A tryptophan stands out on the surface addressed here, set in a largely hydrophobic helix of a pilus assembly protein from Planctomycetota. The binder is a helical minibinder of 93 residues. All structures and outcomes below are computed, and none has been tested by experiment.

Target sequence: MAVVSPLLFAMLFGIIEYGWVFSVRQTLTTAAREGARLASLPGSSESQVQQRVNEVVGPLGLAGVVRTQLTRSTIDEPTENLRVWVHYGDVTLVGQFFGSTNFNLEAVCSMRKEGMD

Starting binder: SIEALKKLLAKVVEEMEKDPEKVKEIFLKILEKIYKPDLKAVEKAADEDDDDDEDSAAERAAQKKQIEIQYKIQKKLAEKVSDILIKVAKAQQ

Computed backbone of the complex, before any changes:
Amino acid sequence: MAVVSPLLFAMLFGIIEYGWVFSVRQTLTTAAREGARLASLPGSSESQVQQRVNEVVGPLGLAGVVRTQLTRSTIDEPTENLRVWVHYGDVTLVGQFFGSTNFNLEAVCSMRKEGMD
Amino acid sequence: SIEALKKLLAKVVEEMEKDPEKVKEIFLKILEKIYKPDLKAVEKAADEDDDDDEDSAAERAAQKKQIEIQYKIQKKLAEKVSDILIKVAKAQQ
Repeated sequence: MAVVSPLLFAMLFGIIEYGWVFSVRQTLTTAAREGARLASLPGSSESQVQQRVNEVVGPLGLAGVVRTQLTRSTIDEPTENLRVWVHYGDVTLVGQFFGSTNFNLEAVCSMRKEGMD
Repeated sequence: SIEALKKLLAKVVEEMEKDPEKVKEIFLKILEKIYKPDLKAVEKAADEDDDDDEDSAAERAAQKKQIEIQYKIQKKLAEKVSDILIKVAKAQQ
């Protein structure tokens, strides 16, 4: 086995990890948007928002590792802000071979609370 | 799921020295499993569109195009790298 073959396998692992991280970010973005949309509705609860985020991220298997922070609207700041994130170490595919670093994959979405006018 | 993808990747490691054609096949399957949920979710959202406004439809269309382009690029890269790996393996003996 020549030195070239280990490099080629590293490139393939990189392609897979990049695509996976991309997919996780897309799913977090969708979860943030859907959760913020629900949060903007009158009468919505934080537990309902969390449930919606878990539903969106469930197909990728992220429901057990996803984290949320909902910042509620006020009269002076009439927007709902939802931050959705995961720790990279909890979602990496190739980290089982190479280790991982401390950083987060996150998405944020803000929506105006309905009925604030 | 993460666990299913980890199992497929572990199988790639097992097959690295034995069958590079199978390695290519597994990598392409992993890419499909990574991107398929995103494509399906975007198509479902488009079907549930209640014809509200043009900005909402444009955002969904841009997201779909981004996912499609990324999958196409990643698939072509994985194919090219896998094909080189197969050629190297054949040239070794």

That tryptophan is the target's W20. The binder's first two helices surround it, while its fourth runs along the target from L8 to R33. Each round makes one change to the parent, the best design so far.

The first round makes S1W at the binder's tip, where serine only grazes the target's P59 and L60. Tighter or looser binding after S1W?

Prediction: Far looser, and the parent stays. The variant has no reliable bound arrangement, so its contacts cannot be read. A bulky ring may be hard to accommodate here, but that is a guess.

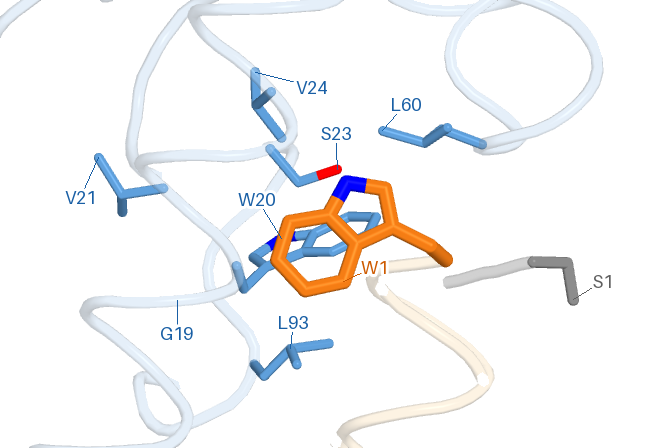
S1W, laid onto the parent's pose near the target's W20, L60 and L93, with the old side chain gray, the new one orange and target residues blue. These views use one predicted model apiece and draw its polar contacts as dashes; only those that persist from model to model count as bonds in the text.

The binder's K6, in helix 1, brushes the target's T92, L93 and Q96. Should K6R go into affinity maturation?

Prediction: Yes, it seems to boost binding, and K6R joins the parent. Arginine hydrogen-bonds to the target's backbone at D90 and T92, rests against L93 and Q96, and makes a backbone hydrogen bond with Q96. Its broad guanidinium group probably bridges backbone oxygens better than lysine's single amine.

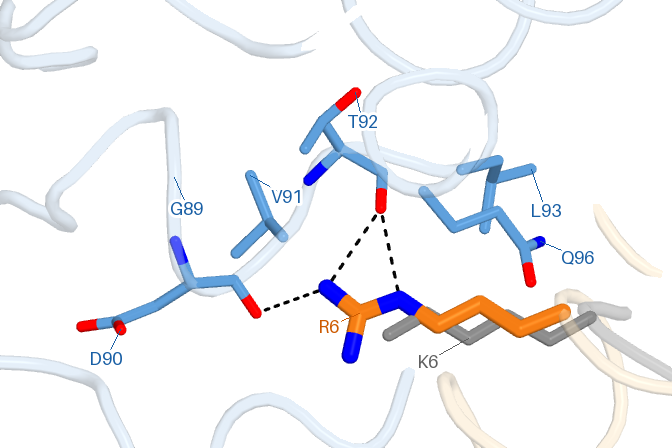
K6R beside the target's D90, T92, L93 and Q96.

Near the end of helix 4, the binder's Q92 lies against the target's A2 and hydrogen-bonds to the backbone of V3. Should Q92S be avoided?

Prediction: Yes, binding drops sharply. Serine only skims the target's V3, and far away the binder's R6 loses its bonds to D90 and Q96. The fit may have shifted more widely, and the local contacts alone do not explain so large a fall.

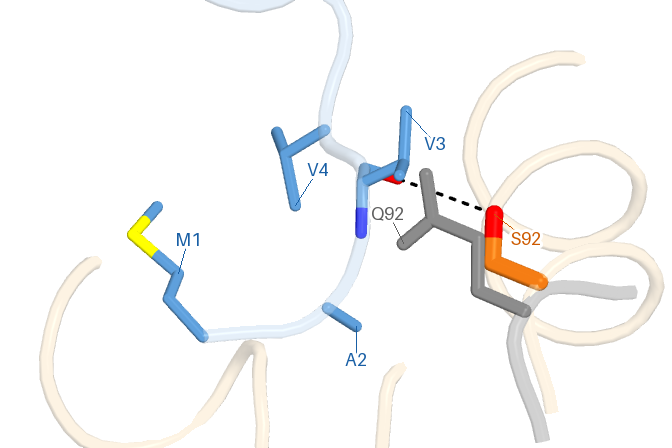
Q92S beside the target's M1 to V4.

Back in helix 1, the binder's I2 nestles against the target's W20 and V91. Tighter or looser after I2T?

Prediction: Looser, so isoleucine stays. Threonine makes only glancing contact with these residues and their neighbours, and the binder's R6 again loses its bonds to D90 and Q96. A polar hydroxyl probably suits this greasy spot poorly.

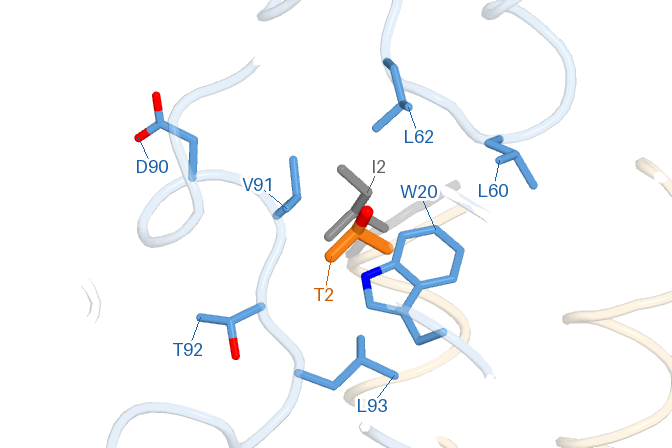
I2T among the target's W20, L60, V91 and L93.

Further along that helix, the binder's L9 sits among the target's F13, L93, V94 and F97. Is L9F worth taking into maturation?

Prediction: No, it seems to undermine binding badly. Phenylalanine keeps the target's F13 and V94 but loses L93 and F97, and the binder's R6 and V13 give up contacts too. The larger, rigid ring probably pushes apart a cluster that leucine already fills.

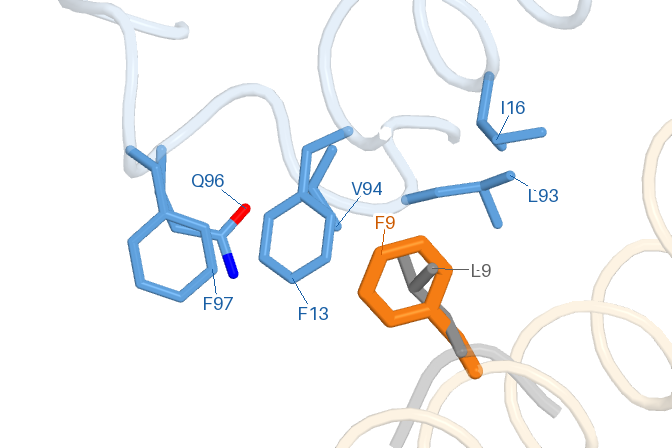
L9F among the target's F13, L93, V94 and F97.

In helix 2, the binder's D38 leans on the target's S23 and hydrogen-bonds to S23 and T27. Is D38H a change to avoid?

Prediction: No, it boosts binding, and the parent now carries K6R and D38H. Histidine gives up those hydrogen bonds but lies against the target's S23, Q26 and L60, while the binder's A41 reaches P59. A ring that is polar yet usually uncharged may cover this mixed surface with less cost in shed water than aspartate.

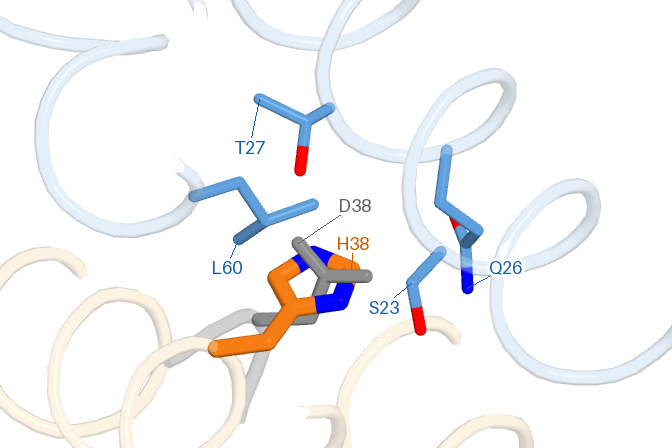
D38H beside the target's S23, Q26, T27 and L60.

The binder's F27, also in helix 2, presses on the target's L12, F13 and I16. Tighter or looser after F27Y?

Prediction: Looser, and the change is dropped. Tyrosine hydrogen-bonds to the target's L12 backbone and trades F13 for I15, while the binder's Q74 loses its bond to the I15 backbone. One new bond may not repay burying a hydroxyl among hydrophobic side chains.

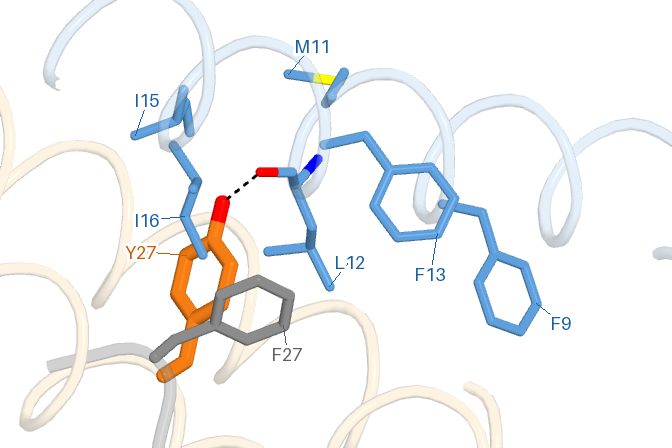
F27Y beside the target's L12, F13, I15 and I16.

In the current parent, the binder's Q92 rests on the target's M1. Should Q92N go into maturation?

Prediction: Optional, as binding seems unaffected, and the parent keeps glutamine. The shorter amide only brushes the target's M1 and A2. Close contact here therefore looks dispensable, which leaves the serine result, from an earlier parent, unexplained.

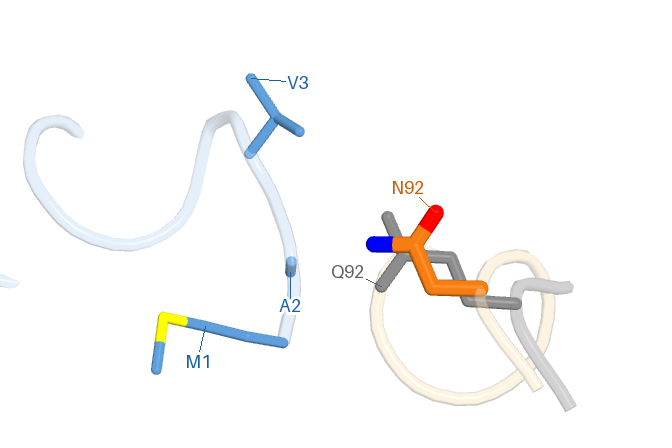
Q92N near the target's M1, A2 and V3.

The binder's E59, in helix 4, forms a salt bridge with the target's R33. Should E59D be avoided?

Prediction: Not necessarily; it is neutral, and the parent stands. Aspartate keeps the charge but, being shorter, holds no lasting contact with the target. The bridge probably contributes little, as is common for ion pairs exposed to water.

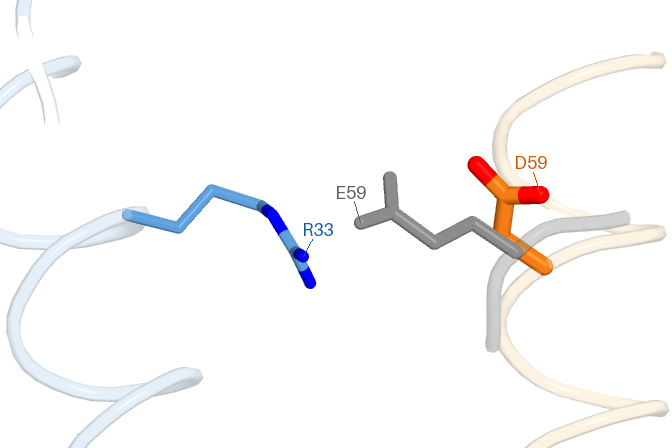
E59D near the target's R33.

The next round returns to the binder's F27, still against the target's L12, F13 and I16. Tighter or looser after F27L?

Prediction: Neither, really, so phenylalanine stays. Leucine holds the target's L12 and I16, while the binder's V13 picks up F13. As with tyrosine, the binder's V81 and L85 slip off the target's L8 and F9, so those losses are unlikely to explain tyrosine's result. The position seems to need a nonpolar side chain more than a ring.

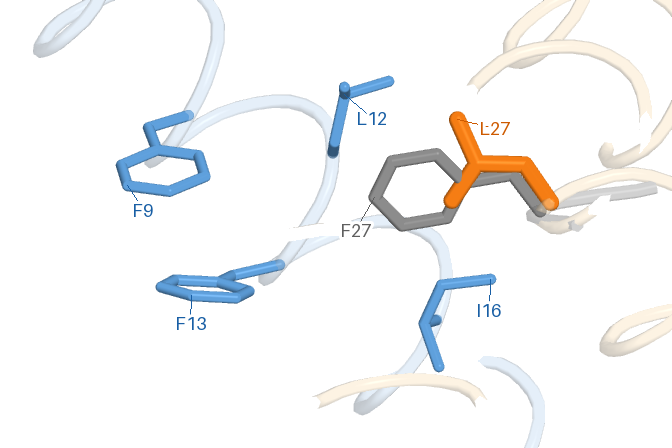
F27L beside the target's F9, L12, F13 and I16.

The binder's P37, in helix 2, makes only faint contact with the target's P59. Does P37D belong in maturation?

Prediction: Yes, it seems to boost binding, and P37D joins K6R and D38H. Aspartate itself merely grazes the target's P59 and L60, but its neighbours rearrange. The binder's H38 trades L60 for F22, K40 meets P59, and K44 makes a backbone hydrogen bond with R52, while Y35 leaves G19 and F22. Removing proline, which lacks the backbone NH a helix uses, may let this stretch settle differently.

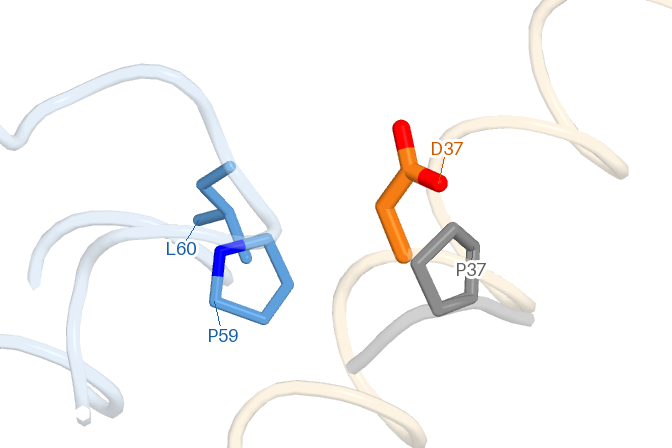
P37D near the target's P59 and L60.

The binder's I2 still sits against the target's W20 and V91. Should I2V be avoided?

Prediction: Not necessarily; it is neutral, and isoleucine remains. Valine keeps both contacts. It has nearly the shape of threonine, which suggests that polarity, more than size, was the trouble with I2T.

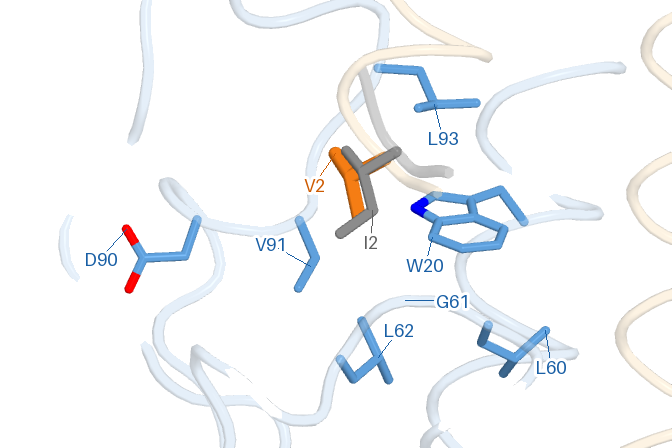
I2V among the target's W20, L60, V91 and L93.

The binder's D83, in helix 4, has no regular partner on the target. Tighter or looser after D83N?

Prediction: Neither, and the parent is unchanged. Asparagine also stays clear of the target, so the charge here probably matters little. A salt bridge appears elsewhere, between the binder's D49 and the target's R37, without evident benefit.

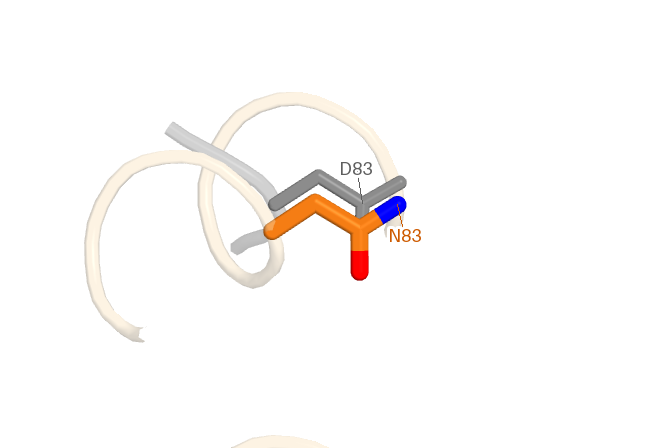
D83N, with no target residue close enough to draw.

Q92N comes up again, now in the parent carrying P37D, where the binder's glutamine still touches the target's M1. Should it go into maturation this time?

Prediction: Optional, since binding seems unaffected, and it is not adopted. Asparagine makes no sustained contact, another sign that touching the target's M1 adds little.

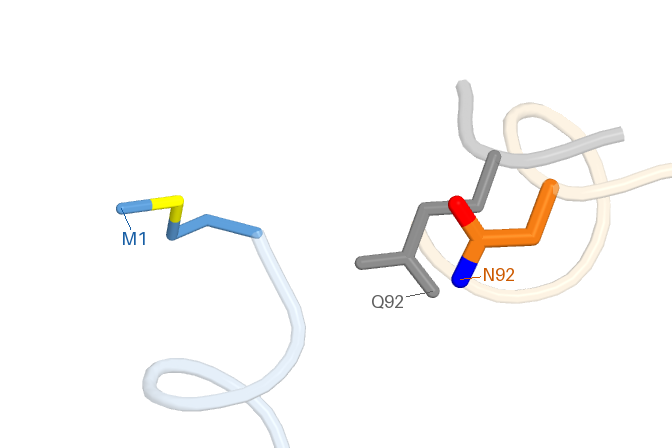
Q92N near the target's M1.

The binder's R60, in helix 4, holds no persistent contact with the target. Is R60Y one to avoid?

Prediction: Not necessarily; it is neutral, and arginine stays. Tyrosine gains a hydrogen bond to the target's E34, but that bond may be worth little more than the ones to water it replaces.

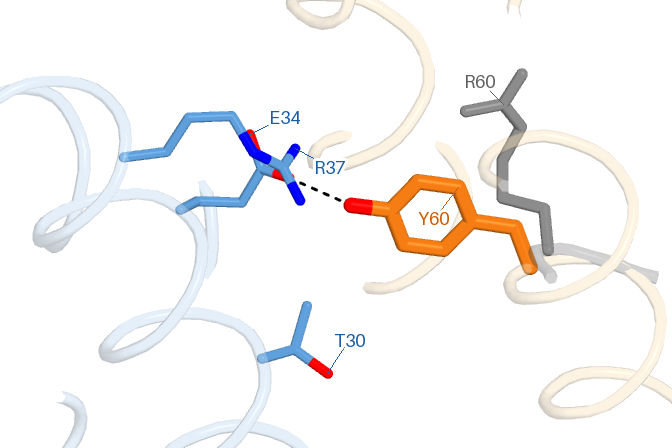
R60Y near the target's T30, E34 and R37.

Later in helix 4, the binder's I84 lies against the target's L8. Tighter or looser after I84L?

Prediction: Neither, really, and the parent stands. Leucine meets the same L8, so this contact seems indifferent to where the side chain branches.

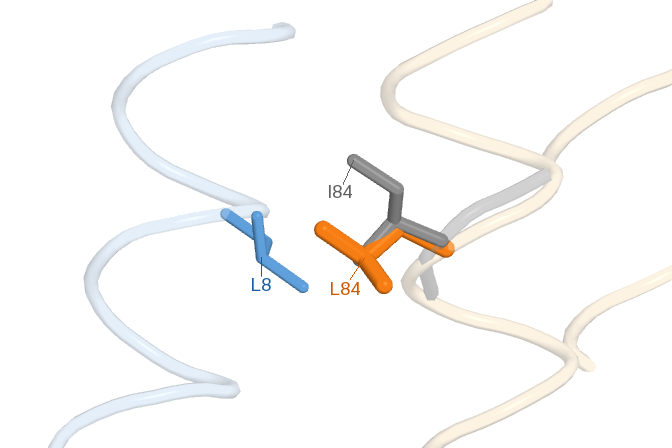
I84L beside the target's L8.

The binder's E59 is still paired with the target's R33. Should E59M go into maturation?

Prediction: Optional; binding seems unaffected, and glutamate stays. Methionine lies along the target's R33 without any charge pairing. Together with E59D, this suggests that the salt bridge is expendable.

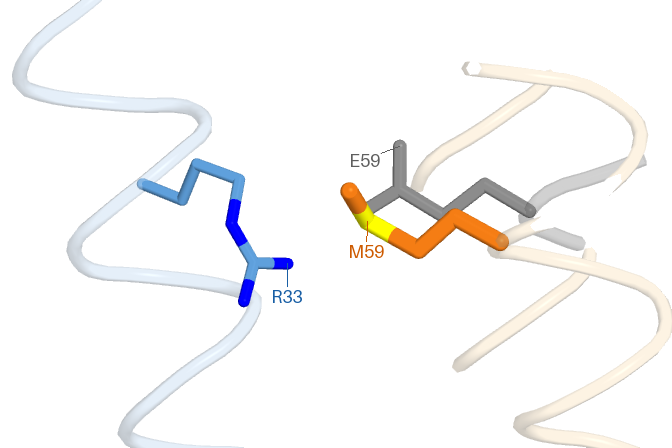
E59M beside the target's R33.

The binder's V88, in helix 4, just skims the target's S5. Should V88I be avoided?

Prediction: Not necessarily; it is neutral and is left out. Isoleucine brushes the target's V4, S5 and L8, while the binder's V81 loses M11. The extra carbon probably buries too little surface to matter.

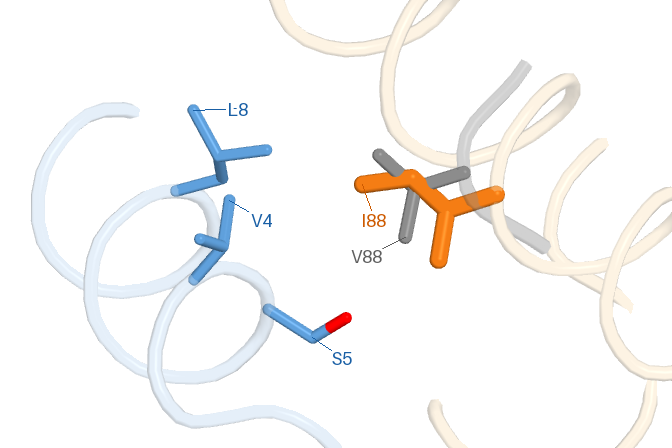
V88I near the target's V4, S5 and L8.

The best design overall carries K6R, P37D and D38H. It is predicted to bind far better than the start, with a confidently modelled interface.

Final binder: SIEALRKLLAKVVEEMEKDPEKVKEIFLKILEKIYKDHLKAVEKAADEDDDDDEDSAAERAAQKKQIEIQYKIQKKLAEKVSDILIKVAKAQQ

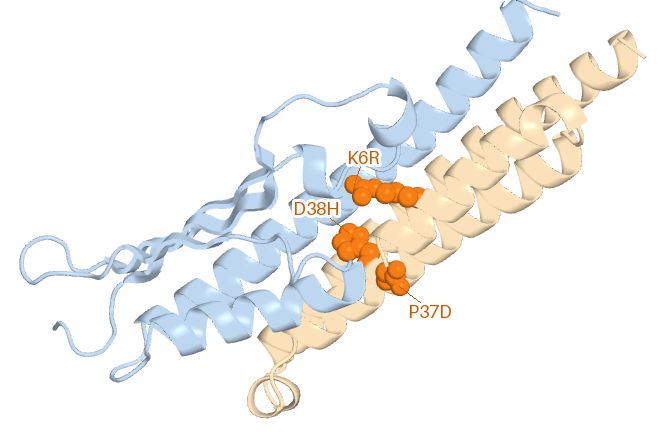
The whole final complex, with the target pale blue, the binder pale orange and the side chains that differ from the start as orange spheres.

What does this target want? The predictions favor close hydrophobic cover of its helix from L8 to W20 and of the nearby V91, L93, V94 and F97. On the binder, that means isoleucine or valine at 2, leucine at 9, phenylalanine or leucine at 27, and isoleucine or leucine at 84. The binder's L5, I30, L31, I34, V81 and L85 complete the cover, though they were never varied.

Around that core, the predictions favor arginine at binder position 6, reaching the target's backbone at D90 and T92, and histidine at 38, which in the final design hydrogen-bonds to the target's S23 and Q26. Aspartate is preferred to proline at 37, apparently for what its neighbours can then reach. The changes tried at 59, 60, 83 and 88 make little difference.

The predictions argue against hydroxyl groups at binder positions 2 and 27, and against the bulky rings tried at 1 and 9. They also disfavor serine at 92, for unclear reasons, while glutamine and asparagine both serve there.